A binder for this site has to recognize a surface that is part helix and part loop, where nonpolar side chains lie among exposed backbone groups and a few charges. Covering the nonpolar parts releases water, but any polar group buried along with them needs a new hydrogen-bonding partner. The target is a peptidase M15A C-terminal domain-containing protein from an Alphaproteobacteria bacterium, and the binder is a helical miniprotein of 93 residues.

Target sequence: MKKTNNRISEHFNLWELTRSAIALRHGIPNIPAAREIERLTQLAKYILEPVRQNFAIPFSPSSGFRGPEVNRLAGSNPTSQHILGQAADFEIPTIANRTLADWIKDNLNFDQLILEFHQQDDPKSGWVHCSYRTHNNRKNCLIFDGRNYKEF

Starting binder: DIEELKKAIEELKERYESLVEEIEKKILKNAVKQIAEHYIEMLEAALENLEDGGDDDDHPYRKLTPKQIKKNMAALSAFFDDTLETYEEKKAQ

Folding the sequences together gives this model.
């Protein structure tokens, strides 16, 4: 097959935003509809690409779109923005998650930015969850330490 | 029945080729190609493994049961249906 541009943005393709170890392990599909594909494209354009350009280090999200069944098996809330194609979880090699989150907070328009399972005395801990909506982005910034949420 | 599953995969390939030819928007066409090529390749590998007695690989998708194969086929078929319906609605506007 001819190698063509199969990306939804300069550095990100749809597959890496829809791959799921849970779906693989359980033999179930994880396929976004056209509406989720559009939202993932916006997420890549307005969140992932600016991050990639600023830090200049290749990275791939560990989680993007999660269909309802995949989301349930992940133990996640049924209202998760991952179900809507609006959110991604990611880290950048060699960059502390606190540094990554602080840059997003100061520079981008996002809906939610969460340092997940993050210990404040370990800036590298956890991962970054970031969501984007076409309208009415809330710019909520939260740290979840495994027990409690705290604004930052 | 393996022969029924083989026929279903060939039908999905034909629907994929027809759908990609119809889509003019580059981003949607690329999305359809990425999803369909991945799932068709995975389904073919799983079916080949099933034909060989299911002892070929420790990769989970290669060890899919017939029920799981049908579930993934149905999901891909639904994706094609939804994409075509959405595309035809926008084309008509």
């Amino acid at each position: 097959m001819k190698k063509t541009n199969n990306r939804i943005s300069e550095h990100f393709n749809l597959w890496e935003l829809t791959r799921s170890a849970i779906a693989l392990r359980h033999g179930i599909p994880n396929i976004p509809a056209a509406r989720e594909i559009e939202r993932l494209t916006q997420l890549a354009k307005y969140i992932l690409e600016p991050v990639r350009q600023n830090f200049a280090i290749p990275f791939s999200p560990s989680s993007g779109f999660r269909g309802p069944e995949v989301n349930r098996l992940a133990g996640s809330n049924p209202t998760s923005q991952h179900i809507l194609g609006q959110a991604a979880d990611f880290e950048i090699p060699t960059i502390a998650n606190r540094t990554l989150a602080d840059w997003i907070k100061d520079n981008l328009n996002f809906d939610q930015l969460i340092l997940e399972f993050h210990q404040q005395d370990d800036p590298k801990s956890g991962w970054v969850h970031c969501s984007y909506r076409t309208h009415n982005n809330r710019k909520n910034c939260l740290i979840f330490d495994g027990r409690n949420y705290k604004e930052f | 029945d393996i022969e029924e599953l083989k026929k279903a995969i060939e039908e999905l390939k034909e629907r994929y080729e027809s759908l990609v030819e119809e889509i003019e928007k580059k981003i949607l066409k690329n999305a359809v190609k990425q999803i369909a090529e991945h799932y068709i390749e995975m389904l073919e590998a799983a079916l080949e493994n099933l034909e060989d007695g299911g002892d070929d690989d420790d990769h989970p998708y290669r060890k899919l049961t017939p029920k799981q194969i049908k579930k993934n086929m149905a999901a891909l078929s639904a994706f094609f249906d939804d994409t075509l319906e959405t595309y035809e609605e926008k084309k008509a506007q």

All structures and binding effects here are computed, and only experiment could confirm them. Each variant is compared with the parent sequence, the best design up to that point, and its swaps are kept only if it comes out ahead.

## Variant 1: K26R, N30M, F79I

In the binder's second helix, Lys26 has no steady partner and Asn30 rests against target Asn6. Phe79, in the third helix, covers target Ile31. Replacing all three is predicted to destabilize the complex greatly. The variant has no reliable docked position, so its contacts cannot be read. Isoleucine may lack the reach of the aromatic ring, though the other swaps could also be responsible.

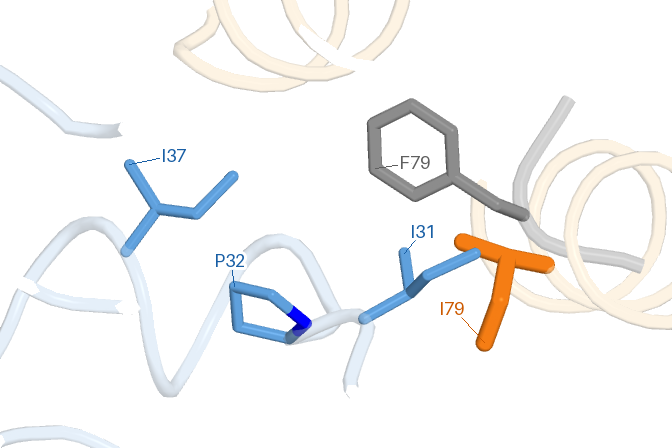
F79I near target Ile31, Pro32 and Ile37, with the old side chain gray, the new one orange and the target blue. Dashes in these pictures mark polar contacts in a single prediction; the text follows the consensus of the predictions, so the two can differ.

## Variant 2: H59V, A75V

Binder His59 lies in a loop without a lasting target contact, while Ala75 in the third helix meets target Pro29. With valine at both, the design comes out far behind in the prediction, and its placement is uncertain. A branched side chain may crowd the proline, and valine also suits a helix less well than alanine.

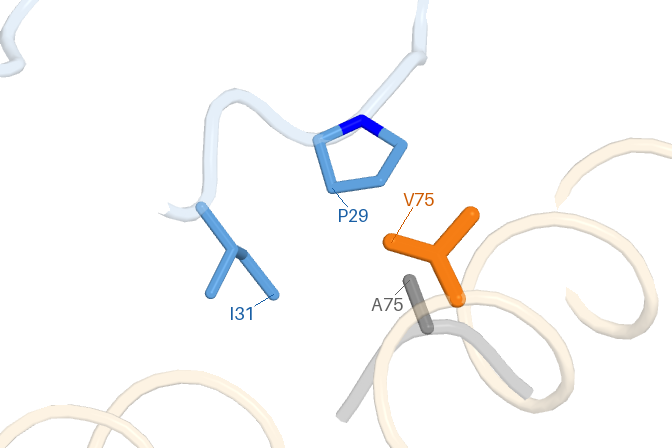
A75V beside target Pro29 and Ile31.

## Variant 3: Q34L, K71L

Binder Gln34, in the second helix, hydrogen-bonds to the backbone of target Asn6, Leu14 and Trp15. Lys71, in the third, lies along target Ile28 and Pro29 and forms a salt bridge with Glu69. The double swap is predicted to destabilize the complex. The leucines preserve the packing but lose the hydrogen bonds and the salt bridge, suggesting that shape alone is insufficient at one or both positions.

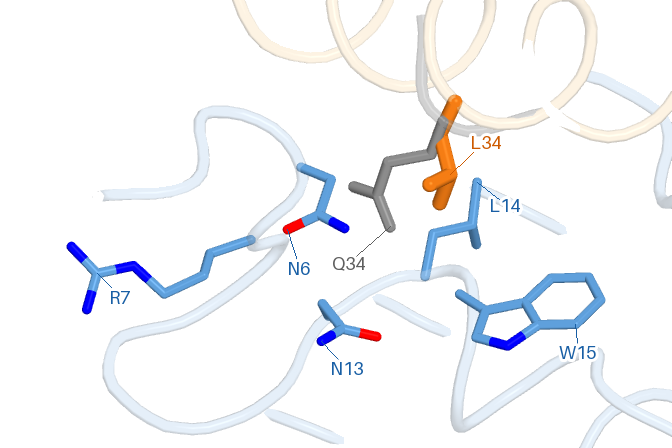
Q34L among target Asn6, Asn13, Leu14 and Trp15.

## Variant 4: V32L, M42R, P60E

Neither Val32 nor Met42 in the binder's second helix holds a steady target contact, while loop residue Pro60 leans on target Leu24. This variant comes out ahead in the prediction and becomes the parent sequence, carrying all three swaps forward.

Arg42 lies against target Leu24 and hydrogen-bonds to its backbone, whereas Glu60 only grazes the target and Leu32 stays out of contact. Binder Ile35 loses target Pro32, but Asp82 and Thr86 now engage target Ala33 and Ala34. Arginine's long stem and hydrogen-donating tip offer a plausible explanation, although its effect is not isolated.

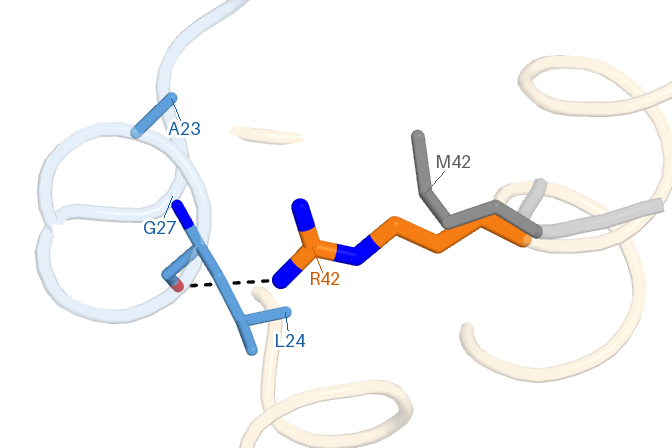
M42R near target Ala23, Leu24 and Gly27.

## Variant 5: I35V, K90L

Binder Ile35, in the second helix, sits against target Leu14 and Ile31. Lys90, late in the third helix, pairs with target Glu38 in the current parent sequence. A large destabilization is predicted for these swaps. Val35 only brushes the nonpolar patch, Leu90 finds no partner, and binder Arg42 lets go of target Leu24. Looser packing and the missing salt bridge probably both contribute.

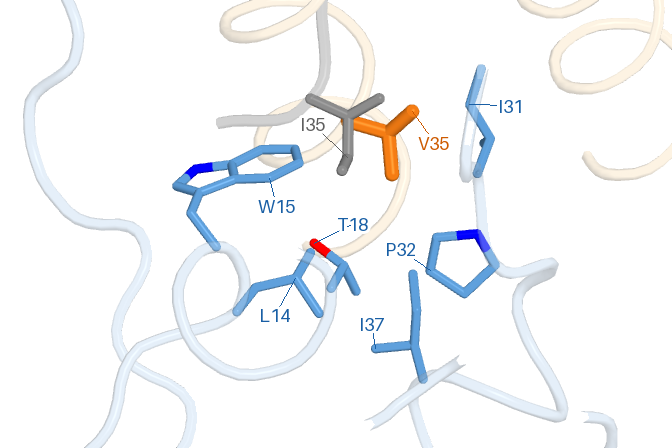
I35V facing target Leu14, Trp15, Ile31 and Pro32.

## Variant 6: N30K, A31V, L64Y

Binder Asn30 lightly contacts target Asn6, its neighbour Ala31 meets target Ile37, and loop residue Leu64 covers target Gly27. Enlarging all three leaves the design far behind in the prediction. Lys30 skims target Arg7, Val31 adds target Ala34, and Tyr64 stays on the glycine. However, binder Tyr39 loses target Pro29 and Arg42 loses target Leu24, so the extra bulk may shift the binder out of register.

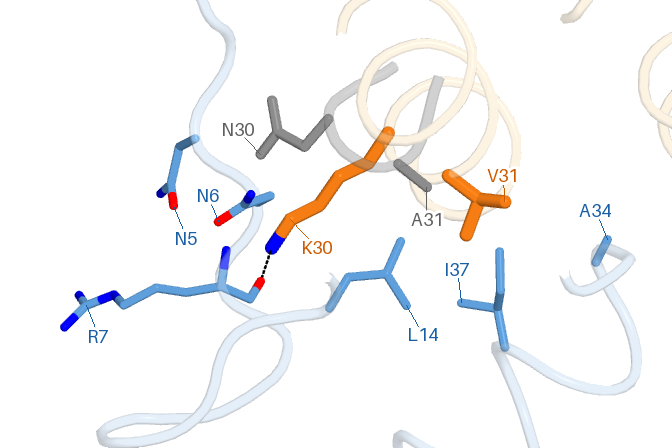
A31V and N30K with target Asn6, Arg7, Ala34 and Ile37.

## Variant 7: Q34E, T83I

In this parent sequence, binder Gln34 retains only its packing against target Leu14, and Thr83 in the third helix has no steady partner. The two swaps are predicted to stabilize the complex greatly, and both pass into the new parent sequence.

Glu34 contacts target Asn13 and Leu14 and hydrogen-bonds to the backbone of Trp15. A carboxylate is a strong acceptor for backbone amides, particularly near the start of a helix, which may explain the gain. Ile83 makes no lasting target contact but could help indirectly.

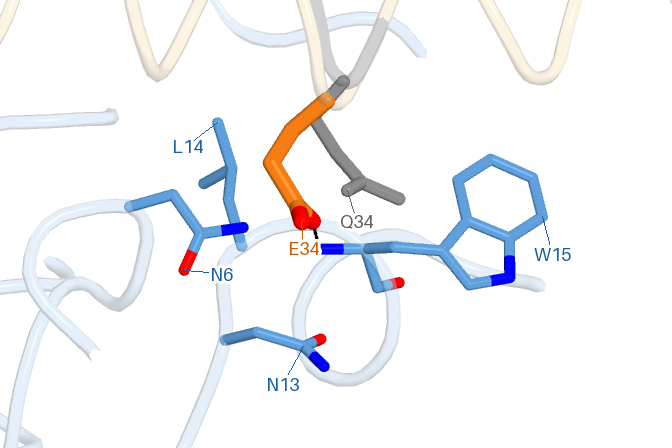
Q34E beside target Asn13, Leu14 and Trp15.

## Variant 8: E34Q, I69L, N72H

Binder Glu34 holds the backbone of target Trp15. In the third helix, Ile69 has no steady target contact, while Asn72 bonds to the backbone of target Gly27 and touches Pro29. This combination is predicted to destabilize the complex. Gln34 bonds to the backbone of target Asn6, Leu14 and Trp15, but His72 loses the bond to Gly27, and Arg42 leaves target Leu24. The result fits a preference for glutamate at 34 without proving one.

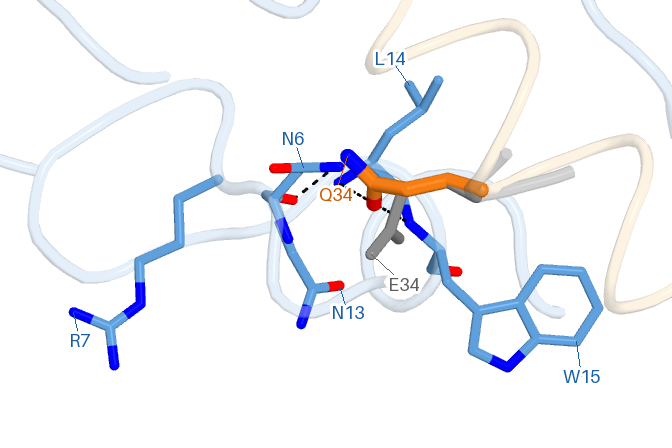
E34Q among target Asn6, Asn13, Leu14 and Trp15.

## Variant 9: H38V, R42Y, L64S

In the binder's second helix, His38 lies against target Trp15 and Arg42 grips target Leu24. Loop residue Leu64 covers target Gly27. The prediction puts the variant far behind. Val38 merely grazes target Met1, Tyr42 grazes Gly27, and Ser64 has no steady contact. Giving up these separate footholds together probably accounts for the size of the loss.

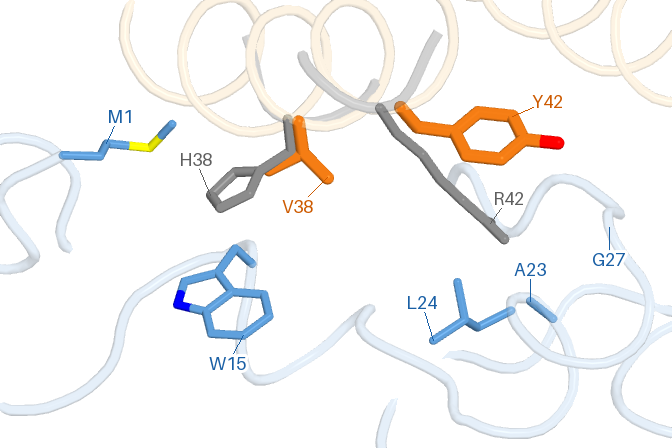
R42Y and H38V with target Trp15, Leu24 and Gly27.

## Variant 10: F79E, D82Y, T86L

Along the binder's third helix, Phe79 covers target Ile31, Asp82 touches target Ala33 and bonds to the backbone of Ala34, and Thr86 rests on that same alanine. The swaps are predicted to destabilize the complex severely, and no dependable binding arrangement emerges. Glutamate would put a charge against a nonpolar side chain, while tyrosine is unlikely to reproduce the short aspartate's hydrogen bond.

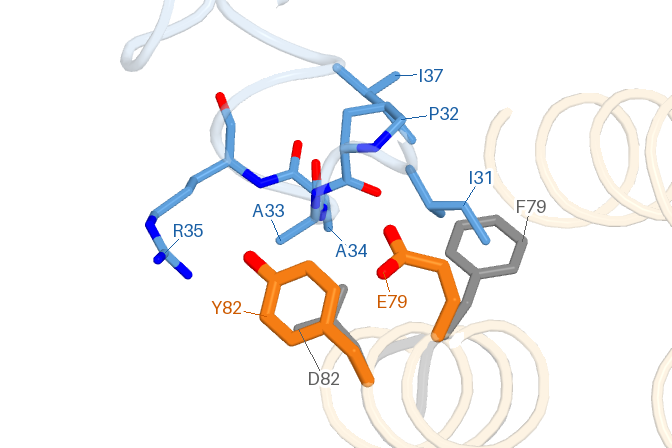
F79E and D82Y, laid onto the earlier design's pose, near target Ile31, Ala33 and Ala34.

## Variant 11: L64F, F79D

Binder Leu64 and Phe79 cover the target's loop at Gly27 and Ile31, respectively. This variant comes out far behind in the prediction, with no trustworthy placement. Aspartate is both short and charged, so it probably leaves target Ile31 poorly covered, although the ring at 64 may share the blame.

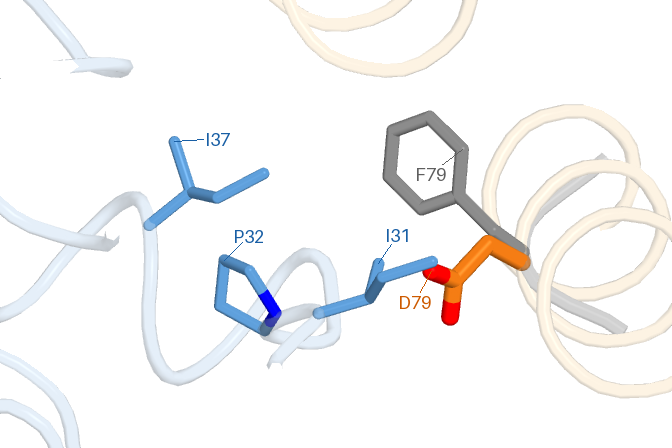
F79D, laid onto the earlier design's pose, near target Ile31, Pro32 and Ile37.

## Variant 12: N30K, Y39H, K71E

Binder Asn30 now bonds to the backbone of target Asn5. Tyr39, in the second helix, spans target Pro29 and Ile31 and bonds to the backbone of the target's own Asn30. Binder Lys71 pairs with target Glu69. Together the swaps are predicted to destabilize the complex. Both backbone bonds and the salt bridge disappear, and His39 contacts target Trp15 and Ile31 but misses Pro29. Glu71 may also be repelled by the target glutamate.

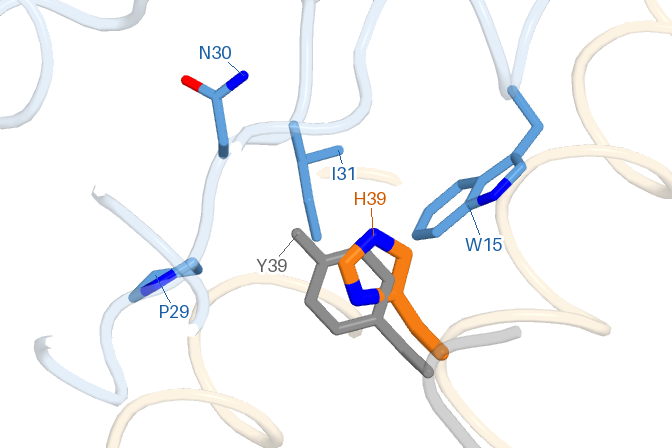
Y39H with target Trp15, Pro29, Asn30 and Ile31.

## Variant 13: K26F, Q68N, A75S

Binder Lys26 skims target Asn5. In the third helix, Gln68 bonds to the backbone of target His26, and Ala75 meets target Pro29. The variant comes out behind in the prediction. Asn68 keeps the bond, Ser75 keeps the proline contact, and Phe26 only brushes target Asn6 and Arg7. These contacts do not explain the loss, though asparagine and serine both favor a helix less than the residues they replace.

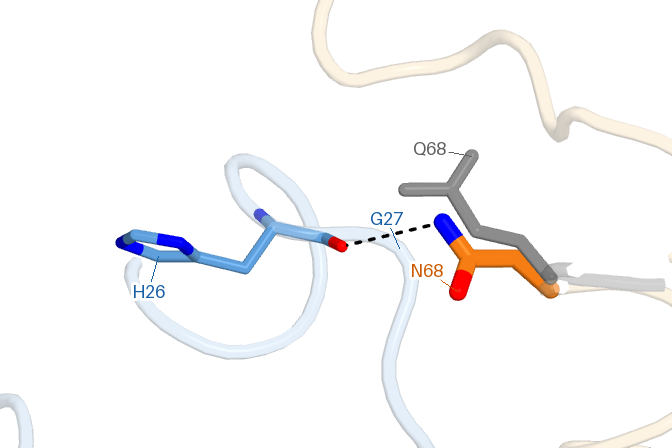
Q68N beside target His26 and Gly27.

## Variant 14: L64E, A75S

Binder Leu64 rests on target Gly27 and Ala75 on target Pro29. Making both polar is predicted to destabilize the complex. Both contacts persist, while Arg42 moves its backbone bond from target Leu24 to Ile28. The cost may lie in stripping water from polar groups that gain no bonding partner on the target.

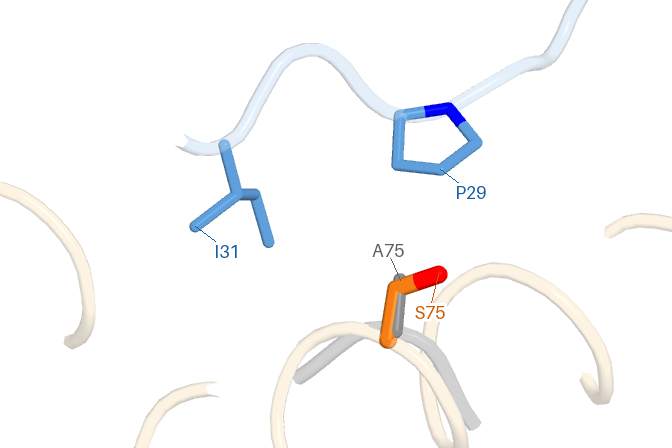
A75S beside target Pro29 and Ile31.

## Variant 15: N30F, I35L, L76V

Binder Asn30 bonds to the backbone of target Asn5, Ile35 bridges target Leu14 and Ile31, and Leu76 in the third helix just reaches Ile31. The prediction places this variant behind the parent sequence. Phe30 touches target Asn6 but loses the bond, and Val76 remains marginal. Leu35 keeps target Leu14 but trades Ile31 for Trp15 and Pro32, so branching may matter here as well as size.

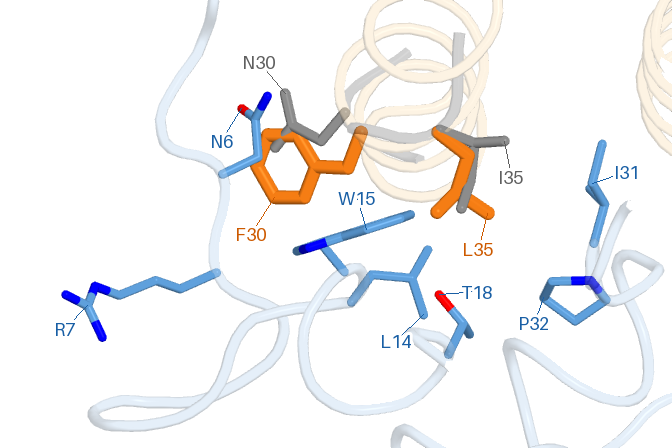
I35L and N30F with target Asn6, Leu14, Trp15, Ile31 and Pro32.

## Variant 16: L64F, F79Y, D82A

Binder Leu64 covers target Gly27, Phe79 covers target Ile31, and Asp82 holds the backbone of target Ala34. The predicted destabilization is large. Tyr79 retains Ile31 and Phe64 spreads onto target Leu24, but Ala82 loses its contacts and Arg42 comes off Leu24. The ring at 64 may displace the arginine, compounding the loss of the aspartate's bond.

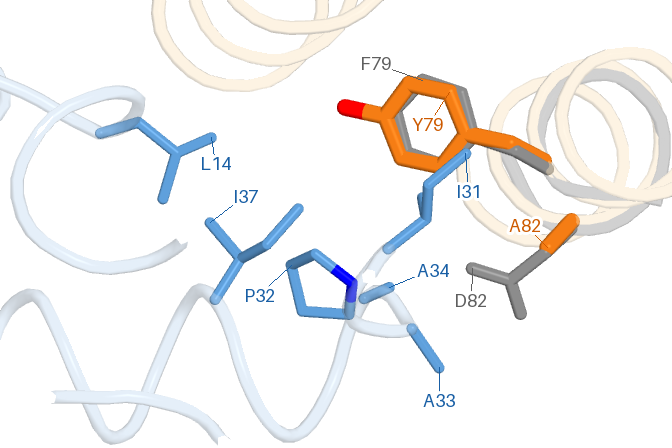
F79Y and D82A near target Ile31, Ala33 and Ala34.

## Variant 17: A31S, E34K, L76F

Binder Ala31 meets target Ile37, Glu34 bonds to the backbone of target Trp15, and Leu76 lightly touches target Ile31. This design comes out far behind in the prediction, and where it would dock is unclear. Lysine cannot accept a hydrogen bond from a backbone amide, making the charge reversal a likely cause, though the other swaps cannot be excluded.

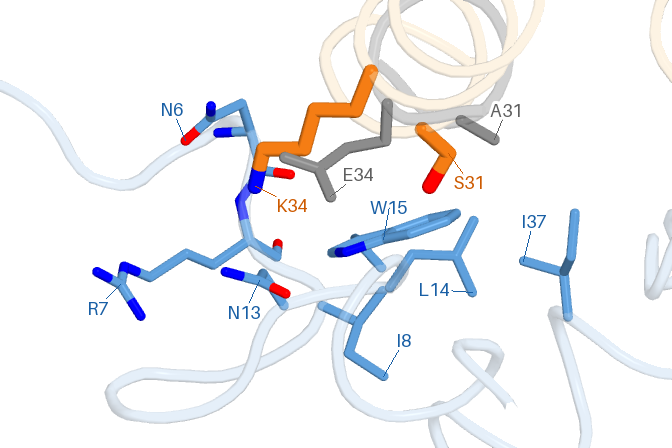
E34K and A31S, laid onto the earlier design's pose, near target Asn13, Leu14, Trp15 and Ile37.

## What the site asks of a binder

The best design is variant 7, which carries V32L, Q34E, M42R, P60E and T83I. It comes out far ahead of the starting binder in the prediction, with a confidently modelled interface.

Final binder: DIEELKKAIEELKERYESLVEEIEKKILKNALKEIAEHYIERLEAALENLEDGGDDDDHEYRKLTPKQIKKNMAALSAFFDDILETYEEKKAQ

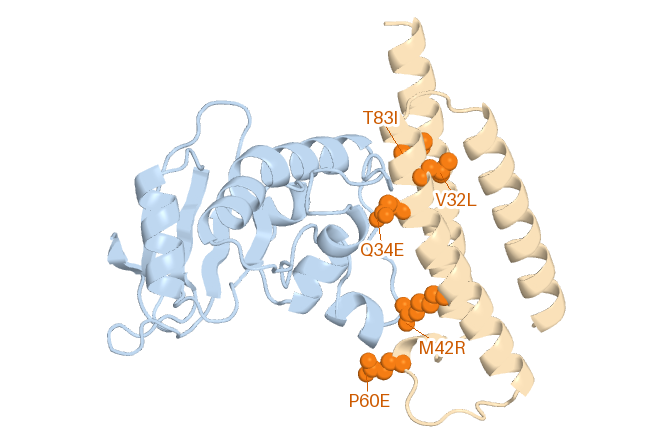
The whole final complex, with the target pale blue, the binder pale orange and the side chains that differ from the start as orange spheres.

Because swaps always come in groups, preferences at single positions remain inferences. The predictions favor closely fitted nonpolar contacts: binder Ile35 and Phe79 on target Ile31, Leu64 over target Gly27, and small alanines at 31 and 75 against target Ile37 and Pro29. Binder His38 supplies a ring against target Trp15.

Around these, they favor side chains that bond to the target's backbone. Binder Glu34 reaches target Trp15, Arg42 reaches Leu24, Tyr39 reaches Asn30 and Asp82 reaches Ala34, supported by binder Asn30, Gln68 and Asn72. Binder lysines at 71 and 90 complement target Glu69 and Glu38.

The predictions argue against acidic residues at binder position 79, charge reversal at 34 or 71, and a shorter side chain at 35. They also disfavor extra bulk at 31, 64 or 75, and trading backbone hydrogen bonds or salt bridges for purely nonpolar contact.